A phenylalanine, sitting in a loop right beside another, was the most distinctive residue at this site on 50S ribosomal protein L30 from Candidatus Woesearchaeota. Nearby lay a second, more polar loop and several helical residues, some of them charged. The binder was a nanobody, numbered here sequentially along its chain, as is the target. Every structure and binding outcome you will meet came from modelling the two proteins together, and none was measured.

The target sequence was: MADGEDQIAEIKKNLKEDKIVIGTKEVMRELQKGGLSKIFFASNPSAKTEGDISSYARVIGCPTEKLAIPNDELGTVCKKQFFISVVGIKK

The starting nanobody was: EVQLVESGGGVVQPGGSLRLSCVASRIIDSLSLMAWYRQTPGNQRDWLATINSQGRTSYADSVKGRFTVSRDNAKNTVYLQMNSLRPEDTALYYCRDDDYDYWGQGTLVTVSS

This is the structural model for those sequences.
């Protein structure tokens, strides 16, 4: 299981590189295009968000991981005032 | 499918208060990420406030200290308490499910003397 600090560091690195896709709708759009290398969920996504994205990610072969931090903290990690349940890393 | 219905808009004098409600018309696992936005004619919708399923909140600088978002999960309802209203708060107010981009139809707030 990945260390939570390593997962956050990966997100921050990719944020600096402008490779982060934010939010359920945007992640699903990029996933359908095959443009994501990895997906991170906050600890508290809705069941619908987690289920929909995980099902499609499994079909595409895109790995998913669930963070230990909730969506308010993930929003802060991504430097947003709003909250974030899911992010994707662009290929 | 989720349907969101806003209510509580109306005409109020500057300095006044209104409480908006947003009711989900259908039971869902959670109202995970809910938010309030507003729109004036000819402009994009502006984010105002967000509340998560645990009750954590965040606000746009323009409304911080004047507006309070809250929720009643038993009623599938999110509220926006608006205090110290100003003429520039005149707008159509929407609630949104930020995960799935579901919007209500909006409720109009007019602040004028």
């Amino acid at each position: 299981m990945a260390d939570g600090e390593d997962q956050i560091a990966e997100i921050k690195k990719n944020l600096k590189e402008d490779k982060i896709v934010i939010g359920t709708k945007e992640v699903m759009r990029e996933l359908q295009k095959g443009g994501l290398s990895k997906i991170f969920f906050a600890s508290n996504p809705s069941a619908k968000t987690e289920g929909d994205i995980s099902s499609y990610a499994r079909v595409i072969g895109c790995p998913t991981e669930k963070l230990a931090i909730p969506n308010d903290e993930l929003g802060t990690v991504c430097k947003k005032q709003f909250f974030i349940s899911v992010v994707g890393i662009k290929k | 499918e989720v349907q969101l219905v806003e209510s509580g808009g109306g005409v109020v004098q500057p300095g006044g208060s209104l409480r908006l409600s947003c009711v989900a018309s259908r039971i869902i696992d959670s109202l995970s990420l809910m938010a309030w936005y507003r729109q004036t004619p000819g402009n994009q919708r502006d984010w105002l406030a967000t509340i998560n399923s645990q009750g954590r909140t965040s606000y746009a600088d323009s409304v911080k200290g004047r507006f309070t978002v809250s929720r009643d999960n038993a009623k599938n309802t999110v509220y926006l308490q608006m205090n110290s209203l100003r003429p520039e708060d005149t707008a159509l107010y929407y609630c949104r499910d930020d995960d799935y981009d579901y919007w209500g139809q909006g409720t109009l707030v007019t602040v004028s003397s």

The modelling could not place this nanobody on the target with any confidence. It was nevertheless our first incumbent, the best design so far, on which each mutant was built and against which it was judged.

Grafting leucine in place of Thr50, in CDR2, onto the incumbent loosened its predicted grip on the target. Neither version settled into a reliable position, so there were no contacts to explain the difference. Threonine stayed.

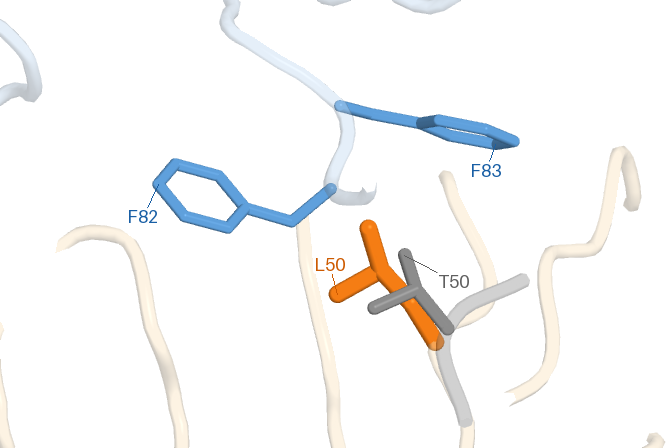
Leucine (orange) in place of Thr50 (gray), with the target's Phe82 and Phe83 in blue. Throughout, dashed lines are the polar contacts of just the one model drawn; the text follows the consensus of the predictions, so the two can differ.

All told, the mutant with lysine in place of Arg56, also in CDR2, was predicted to bind more strongly. Now a credible complex appeared, in which Lys56 formed a salt bridge with the target's Asp72 and lay against its Phe83. Lysine suits such a spot, with a greasy stem for the ring and a charged tip for the carboxylate. Arginine is positive too, so the slimmer shape of lysine may have mattered. This mutant became the incumbent.

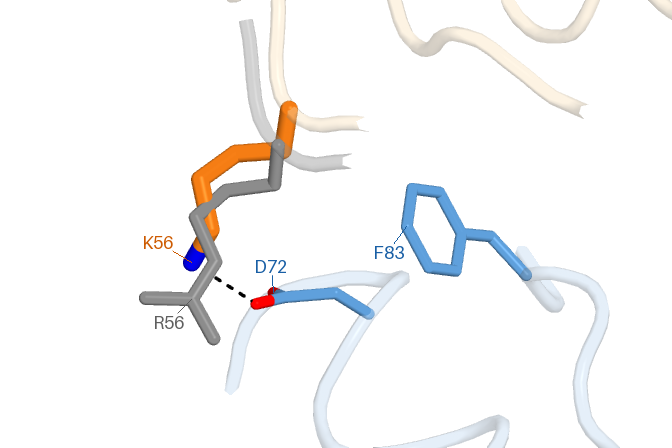
Lysine in place of Arg56, with the target's Asp72 and Phe83.

On a quick pass, threonine in place of Lys56 hurt predicted binding badly. The complex became uncertain again. Threonine is short and neutral, and presumably could neither pair with the target's Asp72 nor cover Phe83 as lysine had. Lys56 remained.

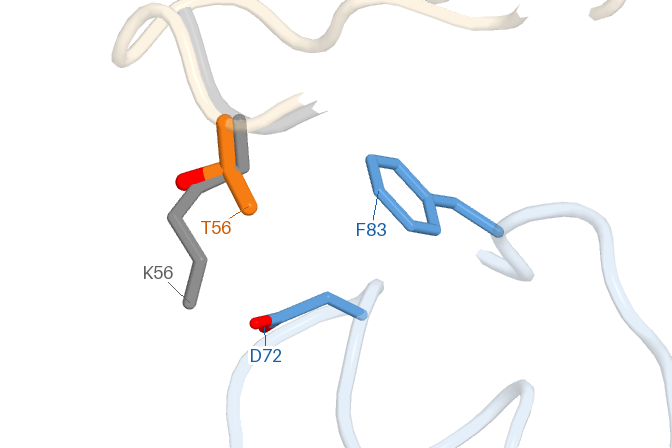
Threonine in place of Lys56, with the target's Asp72 and Phe83.

Adding tryptophan in place of Asn52, threonine in place of Ser58 and asparagine in place of Asp101 greatly loosened the modelled grip. No dependable binding arrangement survived. In CDR2, Asn52 had hydrogen-bonded to the target's Asn71 and Ser58 to the backbone of its Gln81, and both had rested on Phe83. In CDR3, Asp101 had made a salt bridge with the target's Lys25. Tryptophan may have crowded the site, but no substitution could be singled out, and all were dropped.

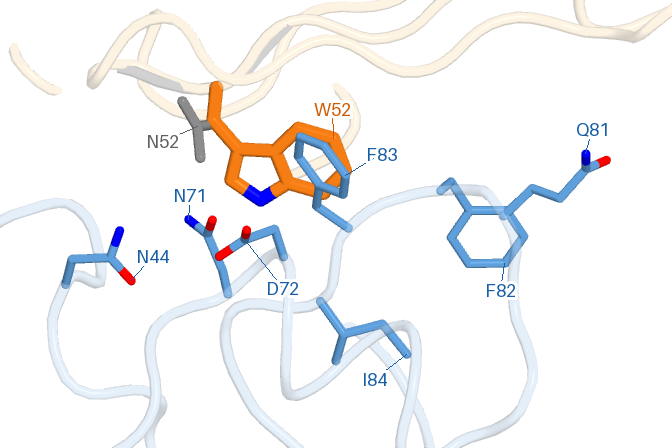
Tryptophan in place of Asn52, overlaid on the incumbent's pose, with target residues including Asn71, Gln81 and Phe83.

Taken as a whole, the mutant with glutamate in place of Gln54 and glycine in place of Asp101 was expected to bind more strongly. Glu54, in CDR2, kept the hydrogen bond to the target's Asn44, while Gly101 gave up the salt bridge and only grazed Lys25. The contacts did not account for the gain, though they suggested that this salt bridge was dispensable. Both substitutions were carried forward.

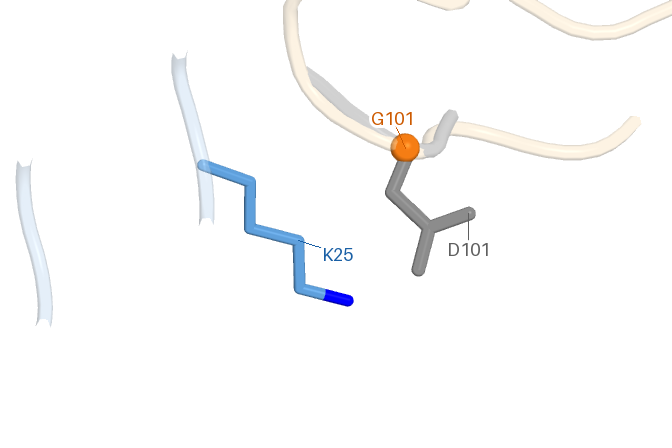
Glycine in place of Asp101, with the target's Lys25.

Arginine in place of Thr50 came out as very harmful to predicted binding. Threonine had been nestled against the target's Phe83, and with arginine the nanobody had no convincing placement. Since leucine had also done worse here, the likely lesson was that this position had little room. The incumbent stood.

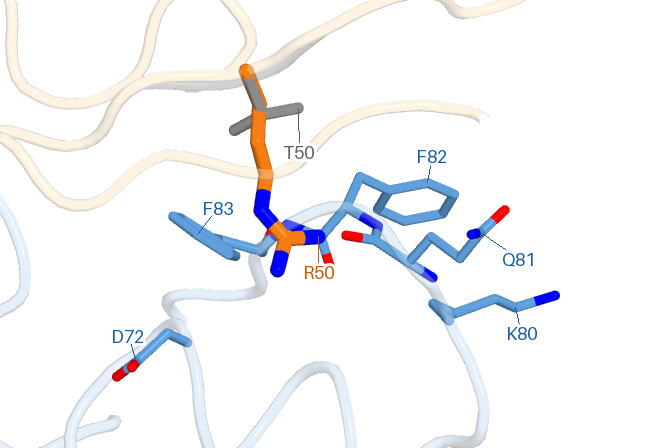
Arginine in place of Thr50, overlaid on the incumbent's pose, with target residues including Gln81, Phe82 and Phe83.

Grafting alanine in place of Ser53 and serine in place of Asp99 onto the incumbent improved its computed grip. Position 53, in CDR2, had no lasting contact with the target either way. In CDR3, Ser99 lost aspartate's hydrogen bond to the target's Thr24, but paired backbone to backbone with Thr24 as well as Lys25. Meanwhile the binder's Asp29 picked up a hydrogen bond to the target's Ser46. The two substitutions shared the credit, and both went ahead.

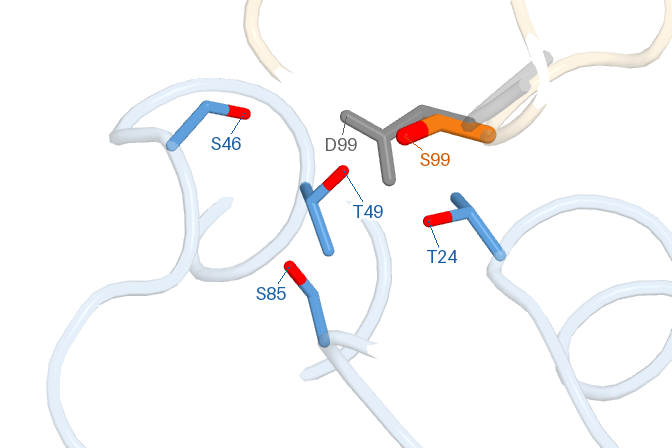
Serine in place of Asp99, with the target's Thr24, Ser46, Thr49 and Ser85.

All told, the mutant with arginine in place of Ser32, asparagine in place of Tyr59 and phenylalanine in place of Tyr100 was predicted to bind far more weakly. Its position on the target was unresolved. Previously Ser32, in CDR1, had just brushed the target's Ser46, and the backbone of Tyr59, in CDR2, had hydrogen-bonded to Gln81. Tyr100, in CDR3, had leaned on the target's Thr24 and Lys48 and hydrogen-bonded to Asp52. The damage could have come from any of these sites, and the mutant was discarded.

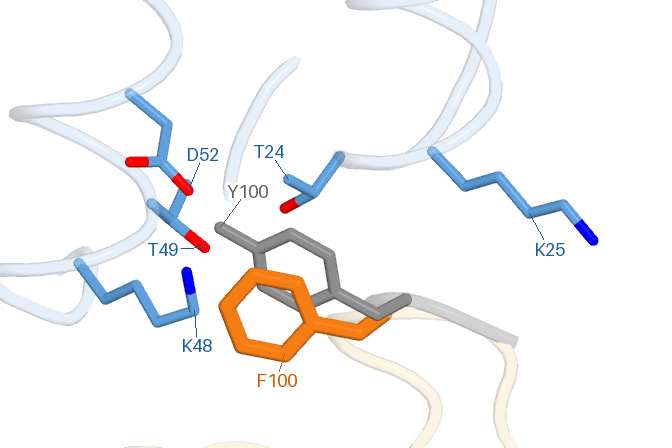
Phenylalanine in place of Tyr100, overlaid on the incumbent's pose, with target residues including Thr24, Lys48 and Asp52.

On a quick pass, aspartate in place of both Ser32 and Ser99 helped predicted binding. Asp32 settled against the target's Ser46 and hydrogen-bonded to its backbone. The restored Asp99 regained its bond to Thr24 and kept the backbone pairing with Lys25, though not with Thr24. The binder's Leu33 gained contact with the target's Ile84, while Asp29 let go of Ser46. Closer engagement of the polar loop may have helped, and this became the incumbent.

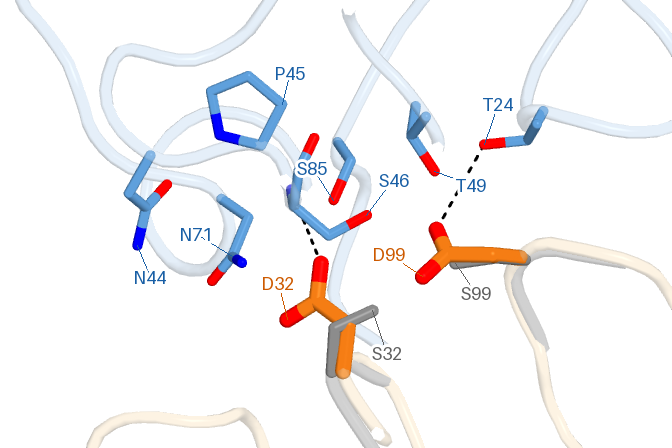
Aspartate in place of Ser99 and Ser32, with target residues including Thr24, Pro45 and Ser46.

Introducing phenylalanine in place of Tyr100, this time alone, loosened the predicted grip. The ring still rested on the target's Thr24 and Lys48, but the hydrogen bond to Asp52 was gone. These side chains differ only by a hydroxyl, so this was clean evidence that the bond contributed. Tyrosine was retained.

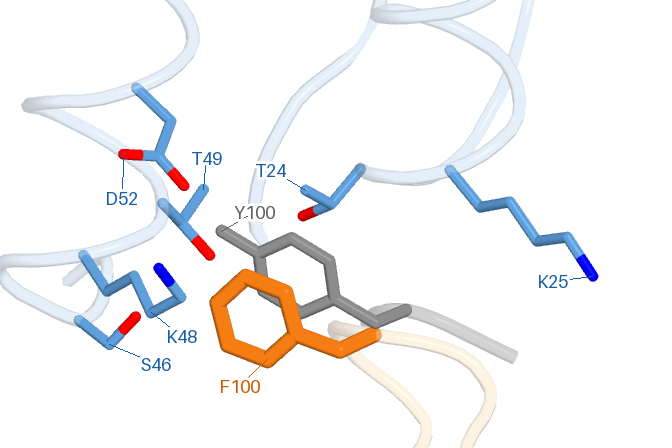
Phenylalanine in place of Tyr100, with target residues including Thr24, Lys48 and Asp52.

Overall, the mutant with isoleucine in place of Thr57, leucine in place of Asp99 and asparagine in place of Tyr100 was expected to bind much more weakly. No trustworthy complex formed. Thr57, in CDR2, had scarcely met the target's Phe83, so suspicion fell more on CDR3. Leucine offered no side-chain hydrogen bond to Thr24, and asparagine no ring to lay over Thr24 and Lys48. Nothing was kept.

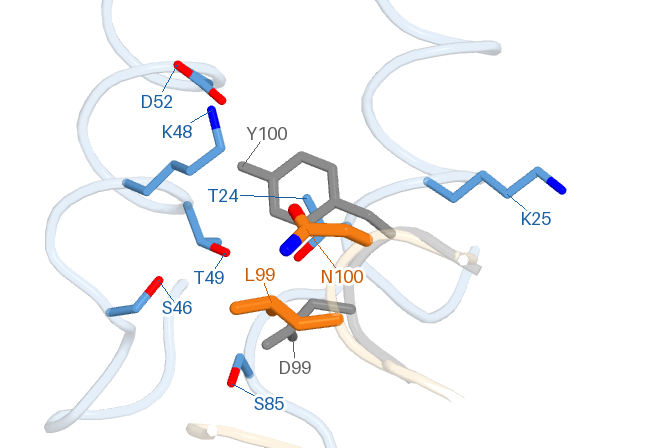
Leucine in place of Asp99 and asparagine in place of Tyr100, overlaid on the incumbent's pose, with target residues including Thr24, Lys48 and Asp52.

Tyrosine in place of Asp99, together with asparagine in place of Tyr100, did serious harm to modelled binding. Again the nanobody could not be placed reliably, this time with Thr57 untouched. Moving the aromatic ring one position along evidently did not replace the contacts with the target's Thr24, Lys48 and Asp52. The incumbent held.

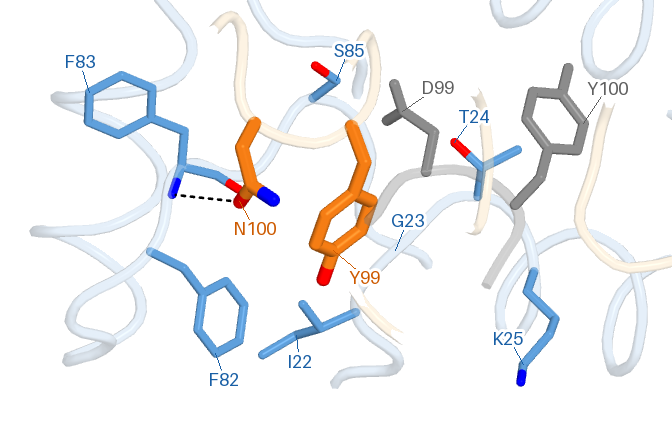
Tyrosine in place of Asp99 and asparagine in place of Tyr100, with target residues including Thr24, Lys25 and Phe83.

Grafting glutamate in place of Asp32 and aspartate in place of Tyr100 onto the incumbent sharply loosened its predicted grip. Here we still had a complex to inspect. Glu32 touched the target's Ser46 without bonding to its backbone. Asp100 hydrogen-bonded to Ser46 and Thr49 and still met Lys48, but lost Thr24 and Asp52. Elsewhere, the binder's Asp61 gained a bond to the target's Gln81 and Asp99 rearranged its bonds, while Leu33 parted from Ile84 and Thr50 from Phe82. The new hydrogen bonds apparently could not repay the lost packing, and a carboxylate near the target's Asp52 may have been repelled. The mutant was set aside.

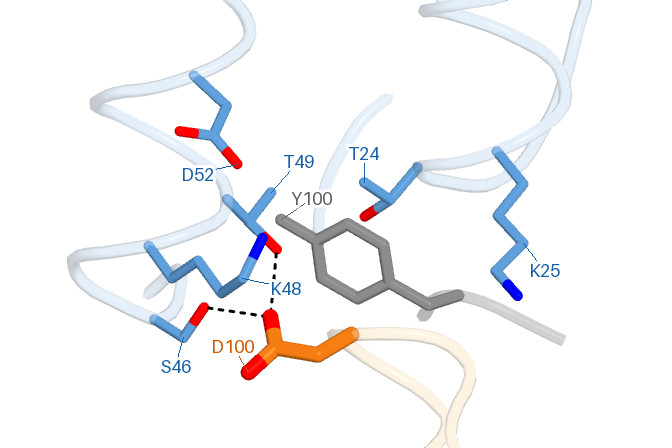
Aspartate in place of Tyr100, with target residues including Ser46, Lys48, Thr49 and Asp52.

All told, the mutant with methionine in place of Asp32, leucine in place of Asp99 and phenylalanine in place of Tyr100 was computed to bind far more weakly. It found no secure position. Each substitution removed a polar group where the incumbent had hydrogen-bonded, to the target's Ser46, Thr24 and Asp52 respectively. Phenylalanine alone had cost less, so the other changes probably added to the harm. None was adopted.

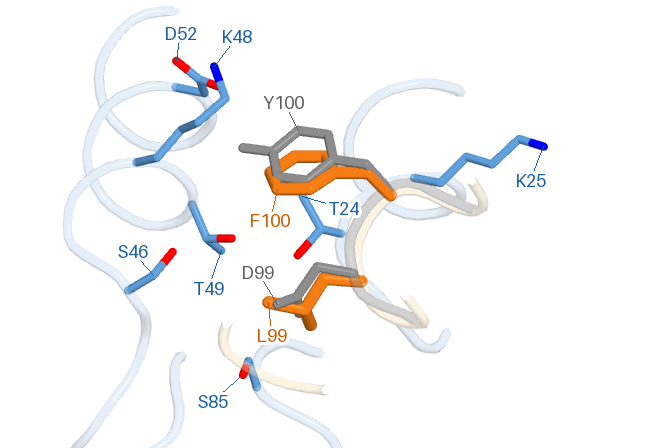
Phenylalanine in place of Tyr100 and leucine in place of Asp99, overlaid on the incumbent's pose, with target residues including Thr24, Ser46 and Asp52.

On a quick pass, leucine in place of Asp32, asparagine in place of Thr50 and glycine in place of Ser58 helped predicted binding. Leu32 stayed against the target's Ser46 without the hydrogen bond. Asn50 gave up contact with Phe82, but kept Phe83 and added a hydrogen bond to its backbone. Gly58 lost serine's bond to Gln81 and only skimmed that residue and Phe83.

The rest of the interface shifted too. The binder's Asp61 bonded to the target's Gln81, and Leu33 left Ile84. Asp99 traded its earlier bonds to Thr24 and Lys25 for one from its own backbone to Thr24 and another to the backbone of Ser46. The compact, polar Asn50 was a plausible contributor, but was never tested alone. All three substitutions entered the incumbent.

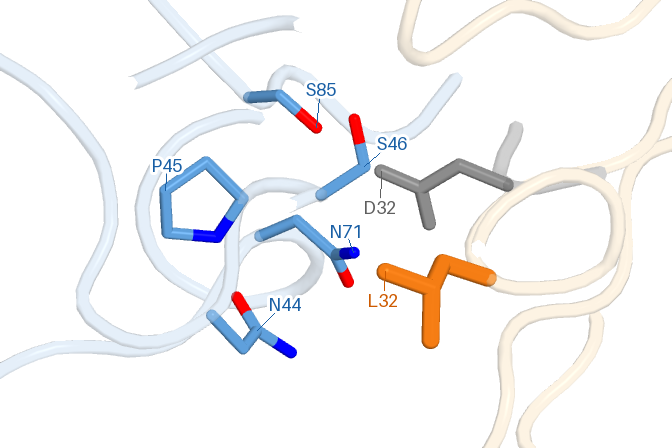
Leucine in place of Asp32, with target residues including Asn44, Pro45 and Ser46.

Adding histidine in place of Asp99 and aspartate in place of Gly101 greatly loosened the expected grip. The modelled complex lost its certainty. By now Asp99 sat against the target's Pro45 and Ser46, hydrogen-bonding to Thr24, Ser46, Thr49 and Ser85, whereas Gly101 hardly reached Lys25. Earlier complexes had accommodated Asp101, so the likelier culprit was a histidine ring in that close polar network. Both substitutions were rejected.

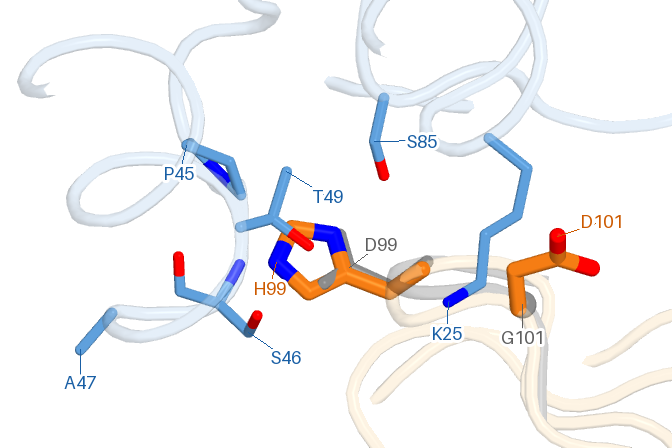
Histidine in place of Asp99 and aspartate in place of Gly101, overlaid on the incumbent's pose, with target residues including Lys25, Ser46, Thr49 and Ser85.

All told, the mutant with alanine in place of Leu32 was predicted to bind more strongly. Both residues sat against the target's Ser46, so the contacts alone did not explain it. Perhaps a methyl group was enough, and leucine's extra bulk was a burden beside a polar loop. Ala32 joined the incumbent.

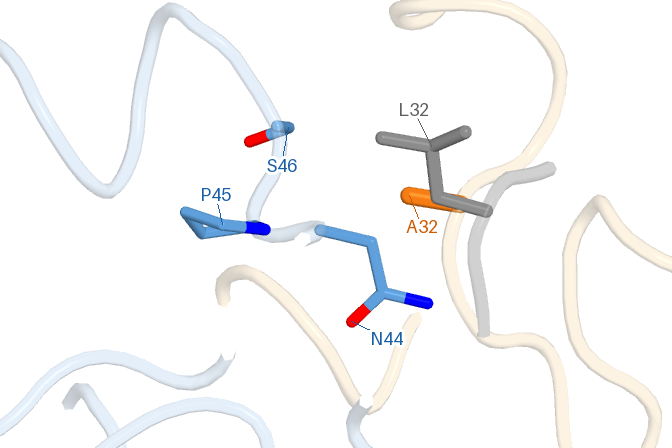
Alanine in place of Leu32, with the target's Asn44, Pro45 and Ser46.

Phenylalanine in place of Leu33, methionine in place of Lys56 and serine in place of Tyr100 together hurt predicted binding severely. No convincing complex remained. Leu33, in CDR1, and Lys56 had both pressed on the target's Phe83, and methionine could not maintain the salt bridge to Asp72. Serine could hardly cover Thr24, Lys48, Thr49 and Asp52 as tyrosine had. The blame could not be divided, and the incumbent stayed.

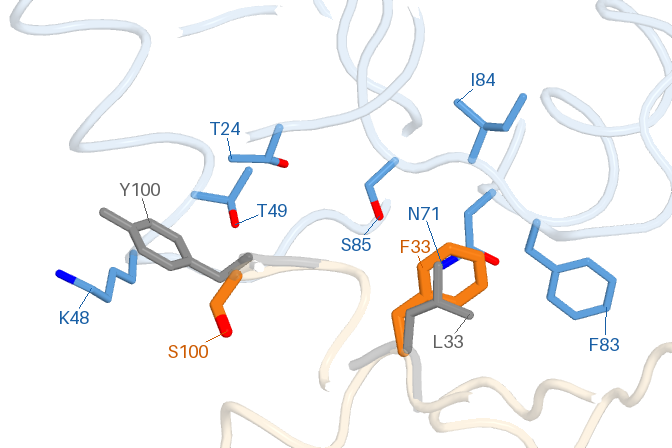
Serine in place of Tyr100 and phenylalanine in place of Leu33, overlaid on the incumbent's pose, with target residues including Thr24, Lys48 and Phe83.

That left the Ala32 mutant as the best design overall. It differed from the start by Ala32, Asn50, Ala53, Glu54, Lys56, Gly58 and Gly101, and it had a confidently modelled interface and far better predicted binding.

Its sequence was: EVQLVESGGGVVQPGGSLRLSCVASRIIDSLALMAWYRQTPGNQRDWLANINAEGKTGYADSVKGRFTVSRDNAKNTVYLQMNSLRPEDTALYYCRDDDYGYWGQGTLVTVSS

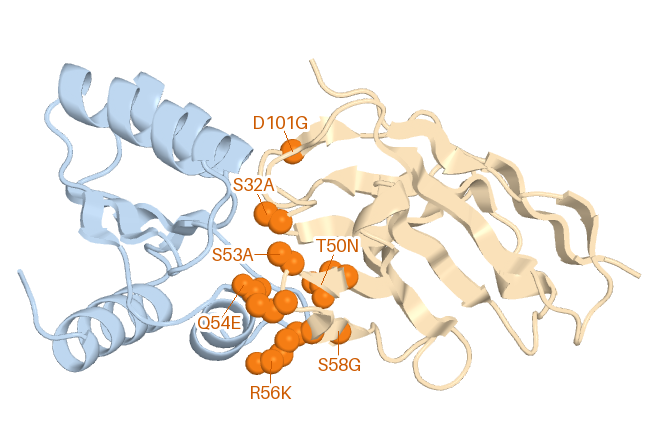
The final complex, with the target in pale blue, the binder in pale orange and the side chains that differ from the start as orange spheres.

So what did this target want? The predictions favored surrounding its Phe83 with the binder's Leu33, Asn50, Asn52 and Lys56. Lysine, which also paired with the target's Asp72, beat both arginine and threonine. The two asparagines added hydrogen bonds to the target's Phe83 backbone and Asn71. Around that core, framework Trp47 lay on the target's Gln81 and Phe82, framework Asp61 bonded to Gln81, and Glu54 bonded to Asn44.

In CDR3, the predictions favored tyrosine at 100, with its ring on the target's helical residues and its hydroxyl on Asp52. At 99 they favored a small hydrogen-bonding residue, aspartate in the end, among the target's Thr24, Ser46, Thr49 and Ser85. Alanine sufficed at 32, and glycine at 58 and 101. The things to avoid, by these predictions, were long or bulky side chains at 50, any loss of Lys56 or Tyr100, and probably large residues at 99, although those were only ever tried alongside other substitutions.